A minibinder for a Mangrovibacter secretion protein

The target is a secretion protein from Mangrovibacter, or possibly one domain of it.

Target sequence: MRFSHLSSAIVMACGLALTGCQTSTQAMPEQAANPQVMEQVSQLASLVAGAQYLRTHCGQTAVPDNNTLYSRATSLARQRNWNTHAAEFRQLPTLTTLRYHQLVEDTEPDASKCTRLSGVLSRFVSP

Starting binder sequence: MSALERALEEFFRARDSGASESEILRAAARLKQAFEESLRRSGKLSEPEYEAFVTQFYRFLVVALKPGPISEEEKERFRKFLLGGQ

Predicted structure:
């Protein structure tokens, strides 16, 4: 008697509460900016900005110009099946330039930046 | 209010309101675009002069993106640079 009564009430309440299970149809929270895509763009911007710094501040004259570096970054994104048509990718050149100036203005000694970036970016900047 | 002035105030509002990084960068991109359009309309800049203005824009932007609130002094310096006003 007691558990059939409580079970029926709980089941009916849980059944009505499963209206909330319809949230799967709106599993698209209104994130104007997709954090995952923004992280992808940020990674590419850091690669290109670091490579630019190696070329302009570390004597690495074999590092390609920025047009070539952007093409490499875009190819990397496509190889990883990233959606390069996402709106956030339009920010890549601006974010890259911002990251580059952040590197230039950073108070870390230039020699230390050059050593660190050479190690991290060796594969990206190689032919 | 000019398009450049509107874009600057939108950027400051995004920073002051604690908007997401993506929203702040979007506002920064619109600000850069408005500034570059303003430079091109001047019609008198050589390529090196144009590049120097864009470089200085990014130096101000780096300061404006440091953690913590932007001081009113720093906002005014950025405003004066972009708008050329008093």
């Amino acid at each position: 008697m007691r558990f059939s009564h409580l079970s029926s009430a709980i089941v009916m309440a849980c059944g009505l509460a499963l209206t909330g299970c319809q949230t799967s149809t709106q599993a698209m929270p209104e994130q104007a900016a997709n954090p995952q895509v923004m992280e992808q763009v940020s990674q590419l911007a850091s690669l290109v900005a670091g490579a630019q710094y190696l070329r302009t501040h570390c004597g690495q004259t074999a590092v390609p110009d920025n047009n070539t570096l952007y093409s490499r970054a875009t190819s990397l994104a496509r190889q990883r099946n990233w959606n390069t048509h996402a709106a956030e990718f339009r920010q890549l050149p601006t974010l890259t330039t911002l990251r580059y100036h952040q590197l230039v203005e950073d108070t870390e000694p230039d020699a230390s930046k050059c050593t660190r970036l050479s190690g991290v970016l060796s594969r990206f900047v190689s032919p | 209010m000019s398009a450049l002035e509107r874009a600057l105030e939108e950027f400051f509002r995004a920073r002051d309101s604690g908007a997401s990084e993506s929203e702040i960068l979007r506002a920064a991109a619109r600000l850069k675009q408005a500034f570059e359009e303003s430079l091109r309309r001047s019609g008198k800049l050589s390529e090196p002069e144009y590049e120097a203005f864009v470089t200085q824009f990014y130096r101000f932007l780096v300061v404006a993106l440091k953690p913590g609130p932007i001081s009113e002094e720093e906002k005014e310096r950025f405003r004066k640079f972009l708008l050329g006003g008093q």

All structures and outcomes here are computed, with each verdict coming from a predicted interface and none from an experiment.

Step 1 applies Tyr58Arg + Leu61Ile to helix 3 of the starting binder, which serves as the working design until a variant outranks it. Tyr58 lies against the target's Thr97, Leu98 and His101, and Leu61 also meets Leu98. The pair is predicted to be strongly deleterious and is discarded. No reliable bound arrangement emerges. Disturbed packing around target Leu98 is a plausible cause, but this step cannot apportion the blame.

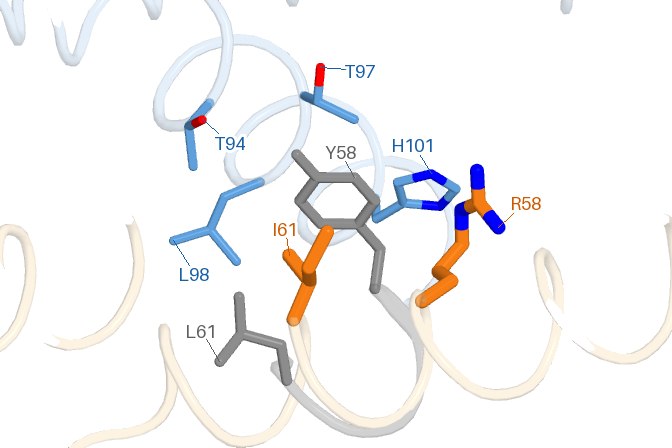
Tyr58Arg + Leu61Ile is overlaid on the earlier pose, with old side chains gray, new ones orange, and target Thr94, Thr97, Leu98 and His101 blue. These views use one predicted model apiece and draw its polar contacts as dashes; the discussion ignores those that don't recur across predictions.

Step 2, Lys32Glu, reverses the charge of a helix 2 residue that only grazes target Thr94. Computed binding goes down sharply, and the variant cannot be placed with confidence. So slight a contact does not explain so large a loss.

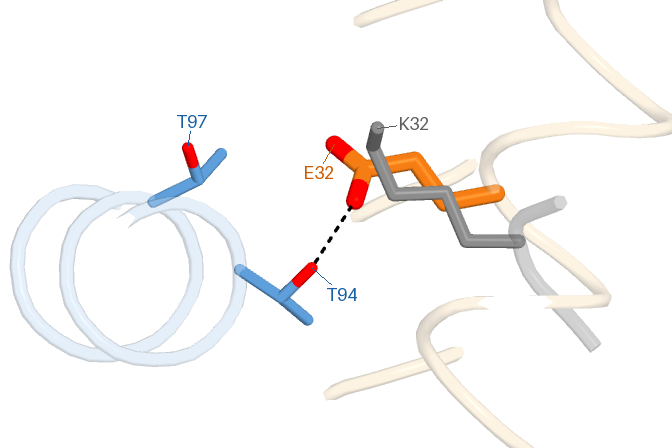
Lys32Glu is shown with target Thr94 and Thr97.

Step 3 is Glu21Ile, where the helix 2 glutamate forms a salt bridge with target Arg99. Predicted binding is much weaker. The complex becomes uncertain, perhaps because a nonpolar side chain offers the arginine no countercharge.

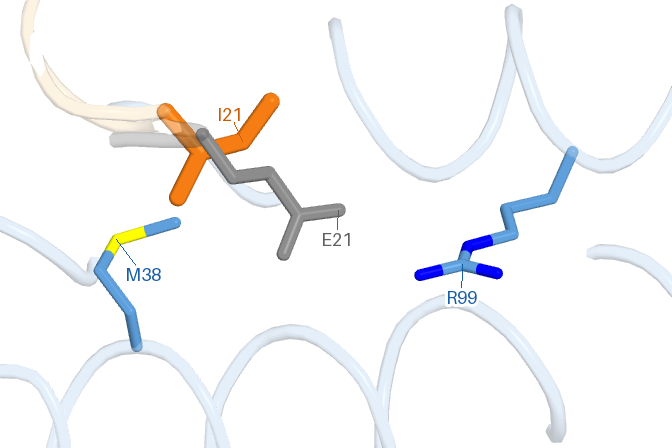
Glu21Ile is shown with target Met38 and Arg99.

In step 4, Glu21Asp shortens the same partner of target Arg99 while keeping its charge. The variant ranks worse, though the loss is smaller than with isoleucine. It too lacks a dependable pose. The comparison suggests that negative charge helps here and that glutamate's extra reach also counts.

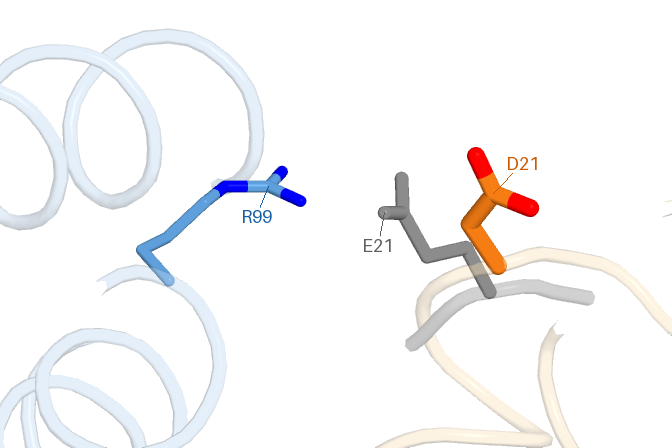
Glu21Asp appears beside target Arg99.

Step 5 tests Val62Tyr on helix 3, where the valine nestles against target His101, Gln102 and Glu105. The design ranks far worse. With no trustworthy complex to inspect, one can only infer that an aromatic ring is too bulky for the space valine occupies.

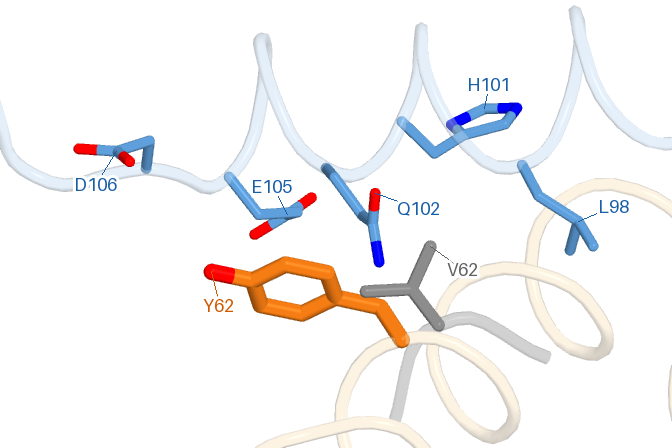
Val62Tyr is drawn with target Leu98, His101, Gln102 and Glu105.

Step 6, Leu25Met, alters a helix 2 residue resting on target Leu95. The mutation is predicted to be neutral, and the working design keeps leucine. The binder shifts, and the methionine touches target Met38, Leu95 and Leu98. A flexible hydrophobic side chain of similar size apparently serves about as well, but touching more residues brings no evident advantage.

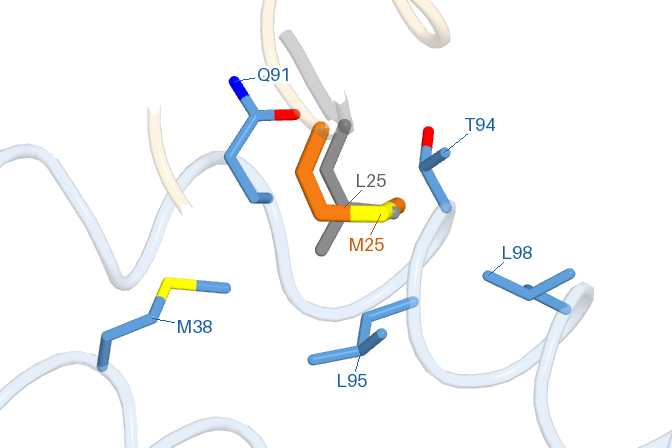
Leu25Met is shown among target Met38, Gln91, Thr94, Leu95 and Leu98.

Step 7 makes Leu25Ala, reducing the side chain that meets target Leu95 to a methyl group. Computed binding falls steeply, and no clear docking geometry remains. Alanine is probably too short to cover the nonpolar surface that leucine and methionine reach.

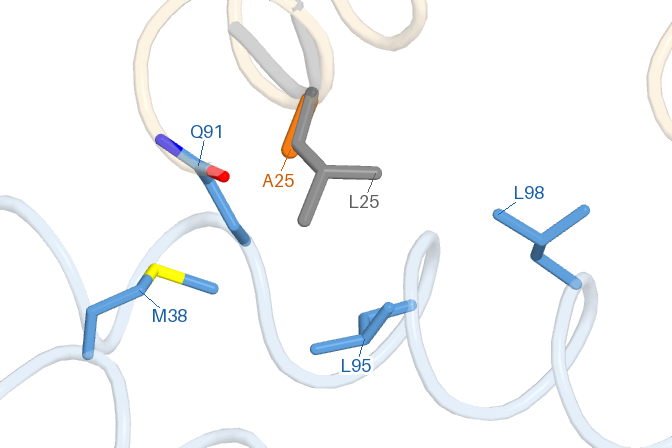
Leu25Ala is overlaid on the earlier pose near target Met38, Leu95 and Leu98.

Step 8 introduces Val62Arg at the contact with target His101, Gln102 and Glu105. It is predicted to be highly deleterious, and the binder's placement is unresolved. Arginine could in principle pair with Glu105, but this result and the tyrosine result together suggest that the site needs a compact side chain.

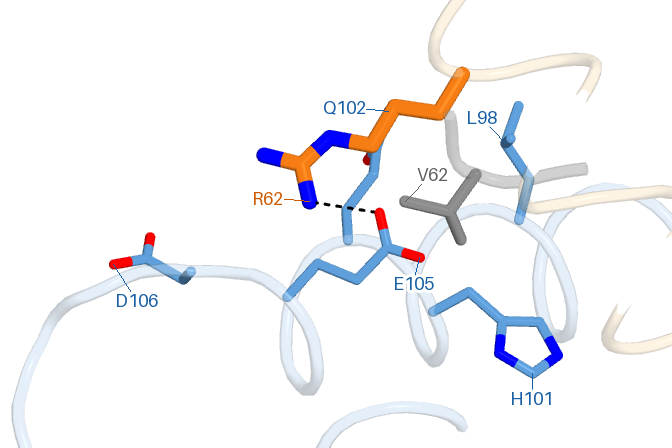
Val62Arg appears with target His101, Gln102, Glu105 and Asp106.

Step 9 takes Tyr58Arg alone, replacing the ring that covers target Thr97, Leu98 and His101. The variant ranks far worse and yields no convincing complex. A flexible, charged chain is probably a poor substitute for a broad aromatic surface. This mutation suffices for a loss like that in step 1, while the effect of Leu61Ile remains unknown.

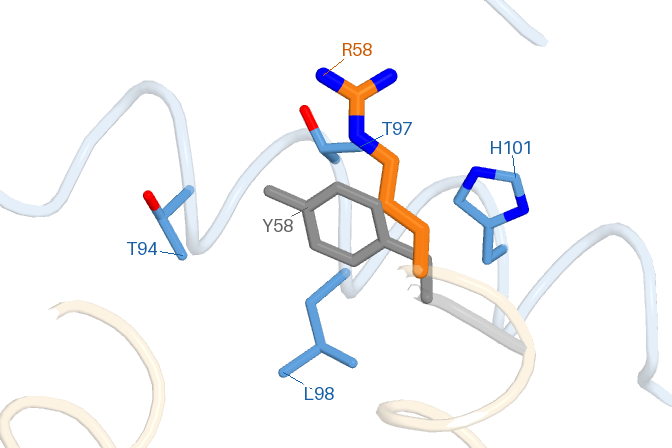
Tyr58Arg is superposed on the earlier pose with target Thr97, Leu98 and His101.

In step 10, Leu25Pro replaces the binder's contact with target Leu95. Predicted binding is far weaker, with no well-defined pose. Proline lacks both leucine's reach and a backbone amide hydrogen, so it may distort helix 2 as well as lose packing.

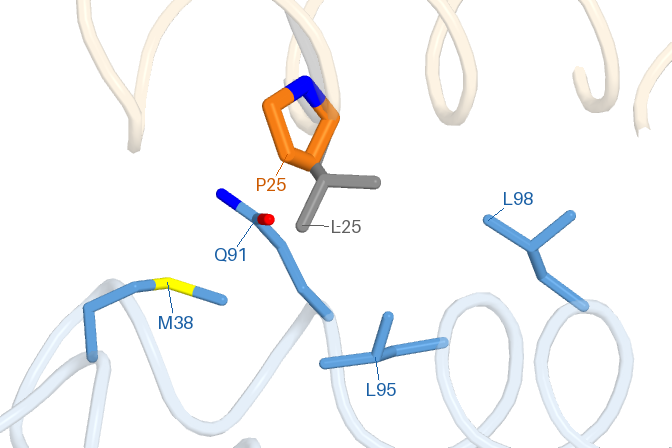
Leu25Pro is superposed on the earlier pose with target Met38, Leu95 and Leu98.

Step 11 is Arg26Asn, at a helix 2 residue in marginal contact with target Gln91. Computed binding is essentially unchanged, and the mutation is not retained. The asparagine hydrogen-bonds to Gln91, but the binder moves and its Glu21 loses the salt bridge to target Arg99. Gain and loss may cancel. That bridge seems dispensable in this pose, so it may not be the whole explanation for steps 3 and 4.

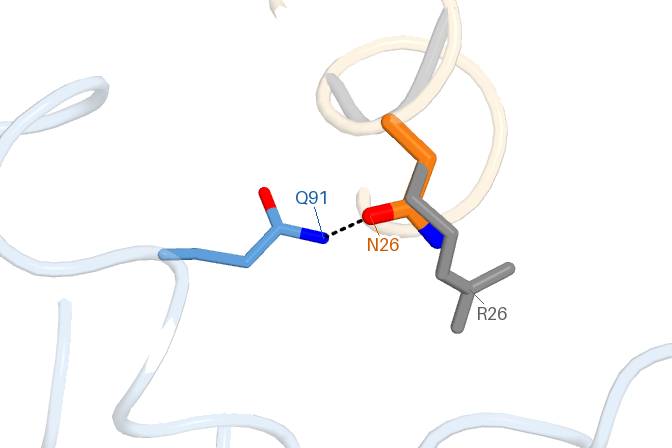
Arg26Asn is shown by target Gln91, with the old binder laid onto the new pose.

Step 12, Leu25Glu, puts a carboxylate where leucine meets target Leu95. The design ranks much worse, and its bound geometry is uncertain. Burying a charge against nonpolar surface is costly, and all the substitutions at this position fit a need for a sizeable hydrophobic side chain.

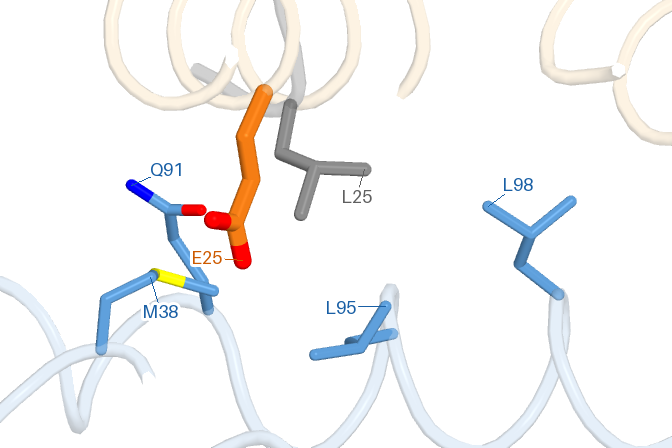
Leu25Glu is overlaid on the earlier pose beside target Met38, Leu95 and Leu98.

Step 13 makes Arg30Gln, at a helix 2 position with no persistent target contact. Predicted binding is stronger, and the variant becomes the working design. The binder settles differently, although the glutamine makes no lasting contact either. Direct contacts do not account for the gain.

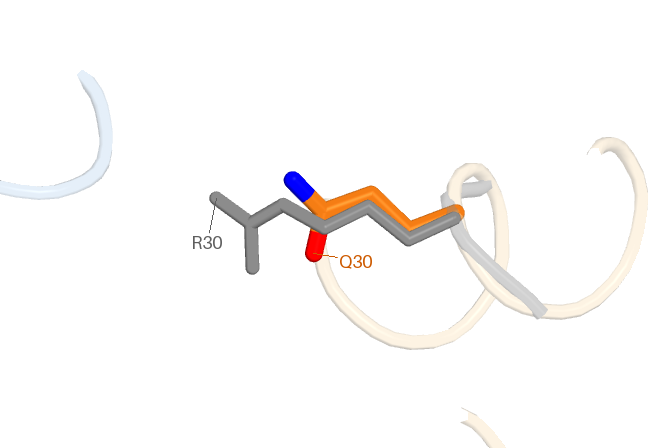
Arg30Gln is shown with no target residue near enough to draw.

Step 14 tests Arg26His. In the current working design, this arginine leans on target Ala33. The mutation is predicted to be beneficial and is carried forward. In a shifted pose, the histidine packs against target Ala33 and Met38 and hydrogen-bonds to Gln91 and the backbone of Gln31. A compact ring that offers both packing surface and polar nitrogens probably suits this mixed patch. The gain comes even though binder Glu21 now lies near the like charge of target Glu39.

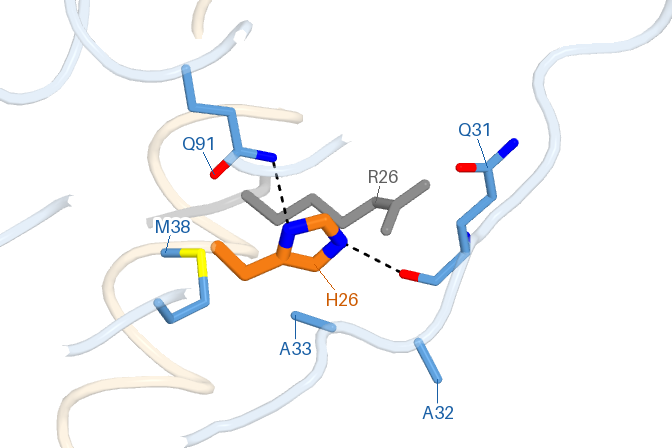
Arg26His is drawn with target Gln31, Ala33, Met38 and Gln91.

Step 15, Ser20Pro, changes a loop residue just before helix 2 that has no consistent contact with the target. Computed binding goes up, and the proline joins the working design. It makes no steady contact of its own, so the interface offers no direct explanation. Its restricted backbone may stiffen the entry into the helix, a setting more hospitable to proline than position 25 within it.

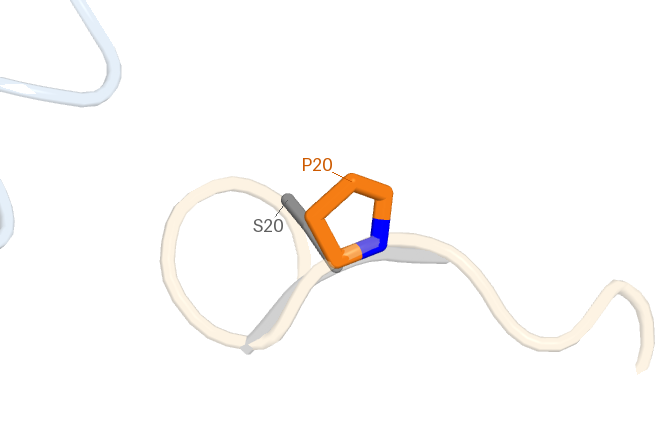
Ser20Pro appears with no target residue within drawing range.

Step 16 combines Ser22Gly + Glu23Ser near the start of helix 2. Ser22 sits against target Pro35 and Met38, while Glu23 has no regular partner on the target. The variant ranks better, and both mutations are kept. The backbone of Gly22 hydrogen-bonds to target Glu39, and Ser23 brushes Pro35. Removing a side chain may let the backbone approach Glu39, and removing a negative charge may ease that approach, but neither mutation is tested alone.

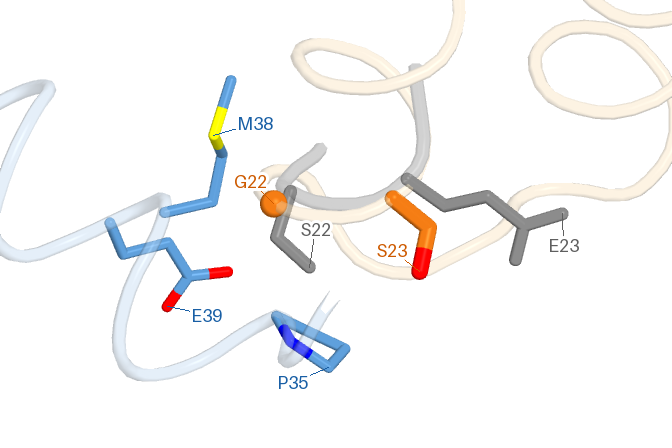
Ser22Gly + Glu23Ser is shown with target Pro35, Met38 and Glu39.

Step 17 is Leu65Lys, where the helix 3 leucine lies against target Leu98. Predicted binding is much weaker, so leucine stays. The variant has no reliable pose, plausibly because lysine brings a charge into the hydrophobic cluster around Leu98.

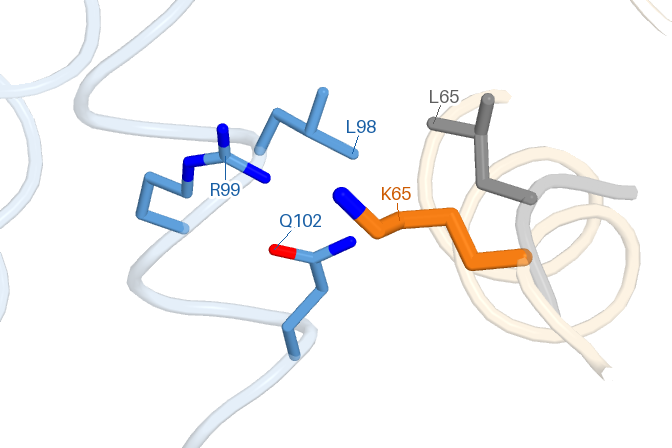
Leu65Lys is overlaid on the earlier pose near target Leu98, Arg99 and Gln102.

The best design overall is that of step 16, carrying Ser20Pro + Ser22Gly + Glu23Ser + Arg26His + Arg30Gln. It ranks far better than the start, and its interface is predicted with confidence.

Final binder sequence: MSALERALEEFFRARDSGAPEGSILHAAAQLKQAFEESLRRSGKLSEPEYEAFVTQFYRFLVVALKPGPISEEEKERFRKFLLGGQ

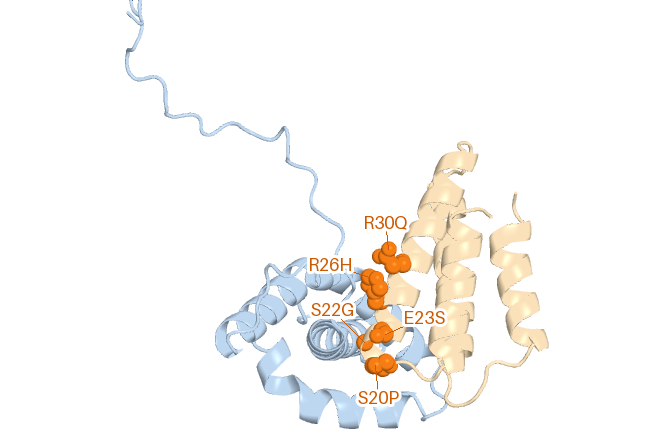
The whole final complex is shown with the target pale blue, the binder pale orange, and side chains that differ from the start as orange spheres.

Against this target, the predictions favor a hydrophobic center built around its Leu95 and Leu98. Binder helix 3 supplies an aromatic Tyr58 and the aliphatic Leu61 and Leu65 against Leu98, with a compact Val62 against target His101, Gln102 and Glu105. Helix 2 needs leucine or methionine at position 25 to cover target Met38 and Leu95, while its Ala29 rests on target Gln91.

Around that center, the predictions favor glutamate at binder position 21, facing target Arg99, and histidine at 26, whose packing on target Ala33 and Met38 persists in the final model although its hydrogen bonds are no longer evident. They also favor binder Gly22 together with Ser23, the glycine offering its backbone to target Glu39. Binder Pro20, Gln30 and Lys32 are preferred for reasons the contacts do not reveal. The binder changes to avoid are charged replacements at 25, 58, 62 or 65, bulk at 62, alanine or proline at 25, a shorter or nonpolar side chain at 21, and charge reversal at 32.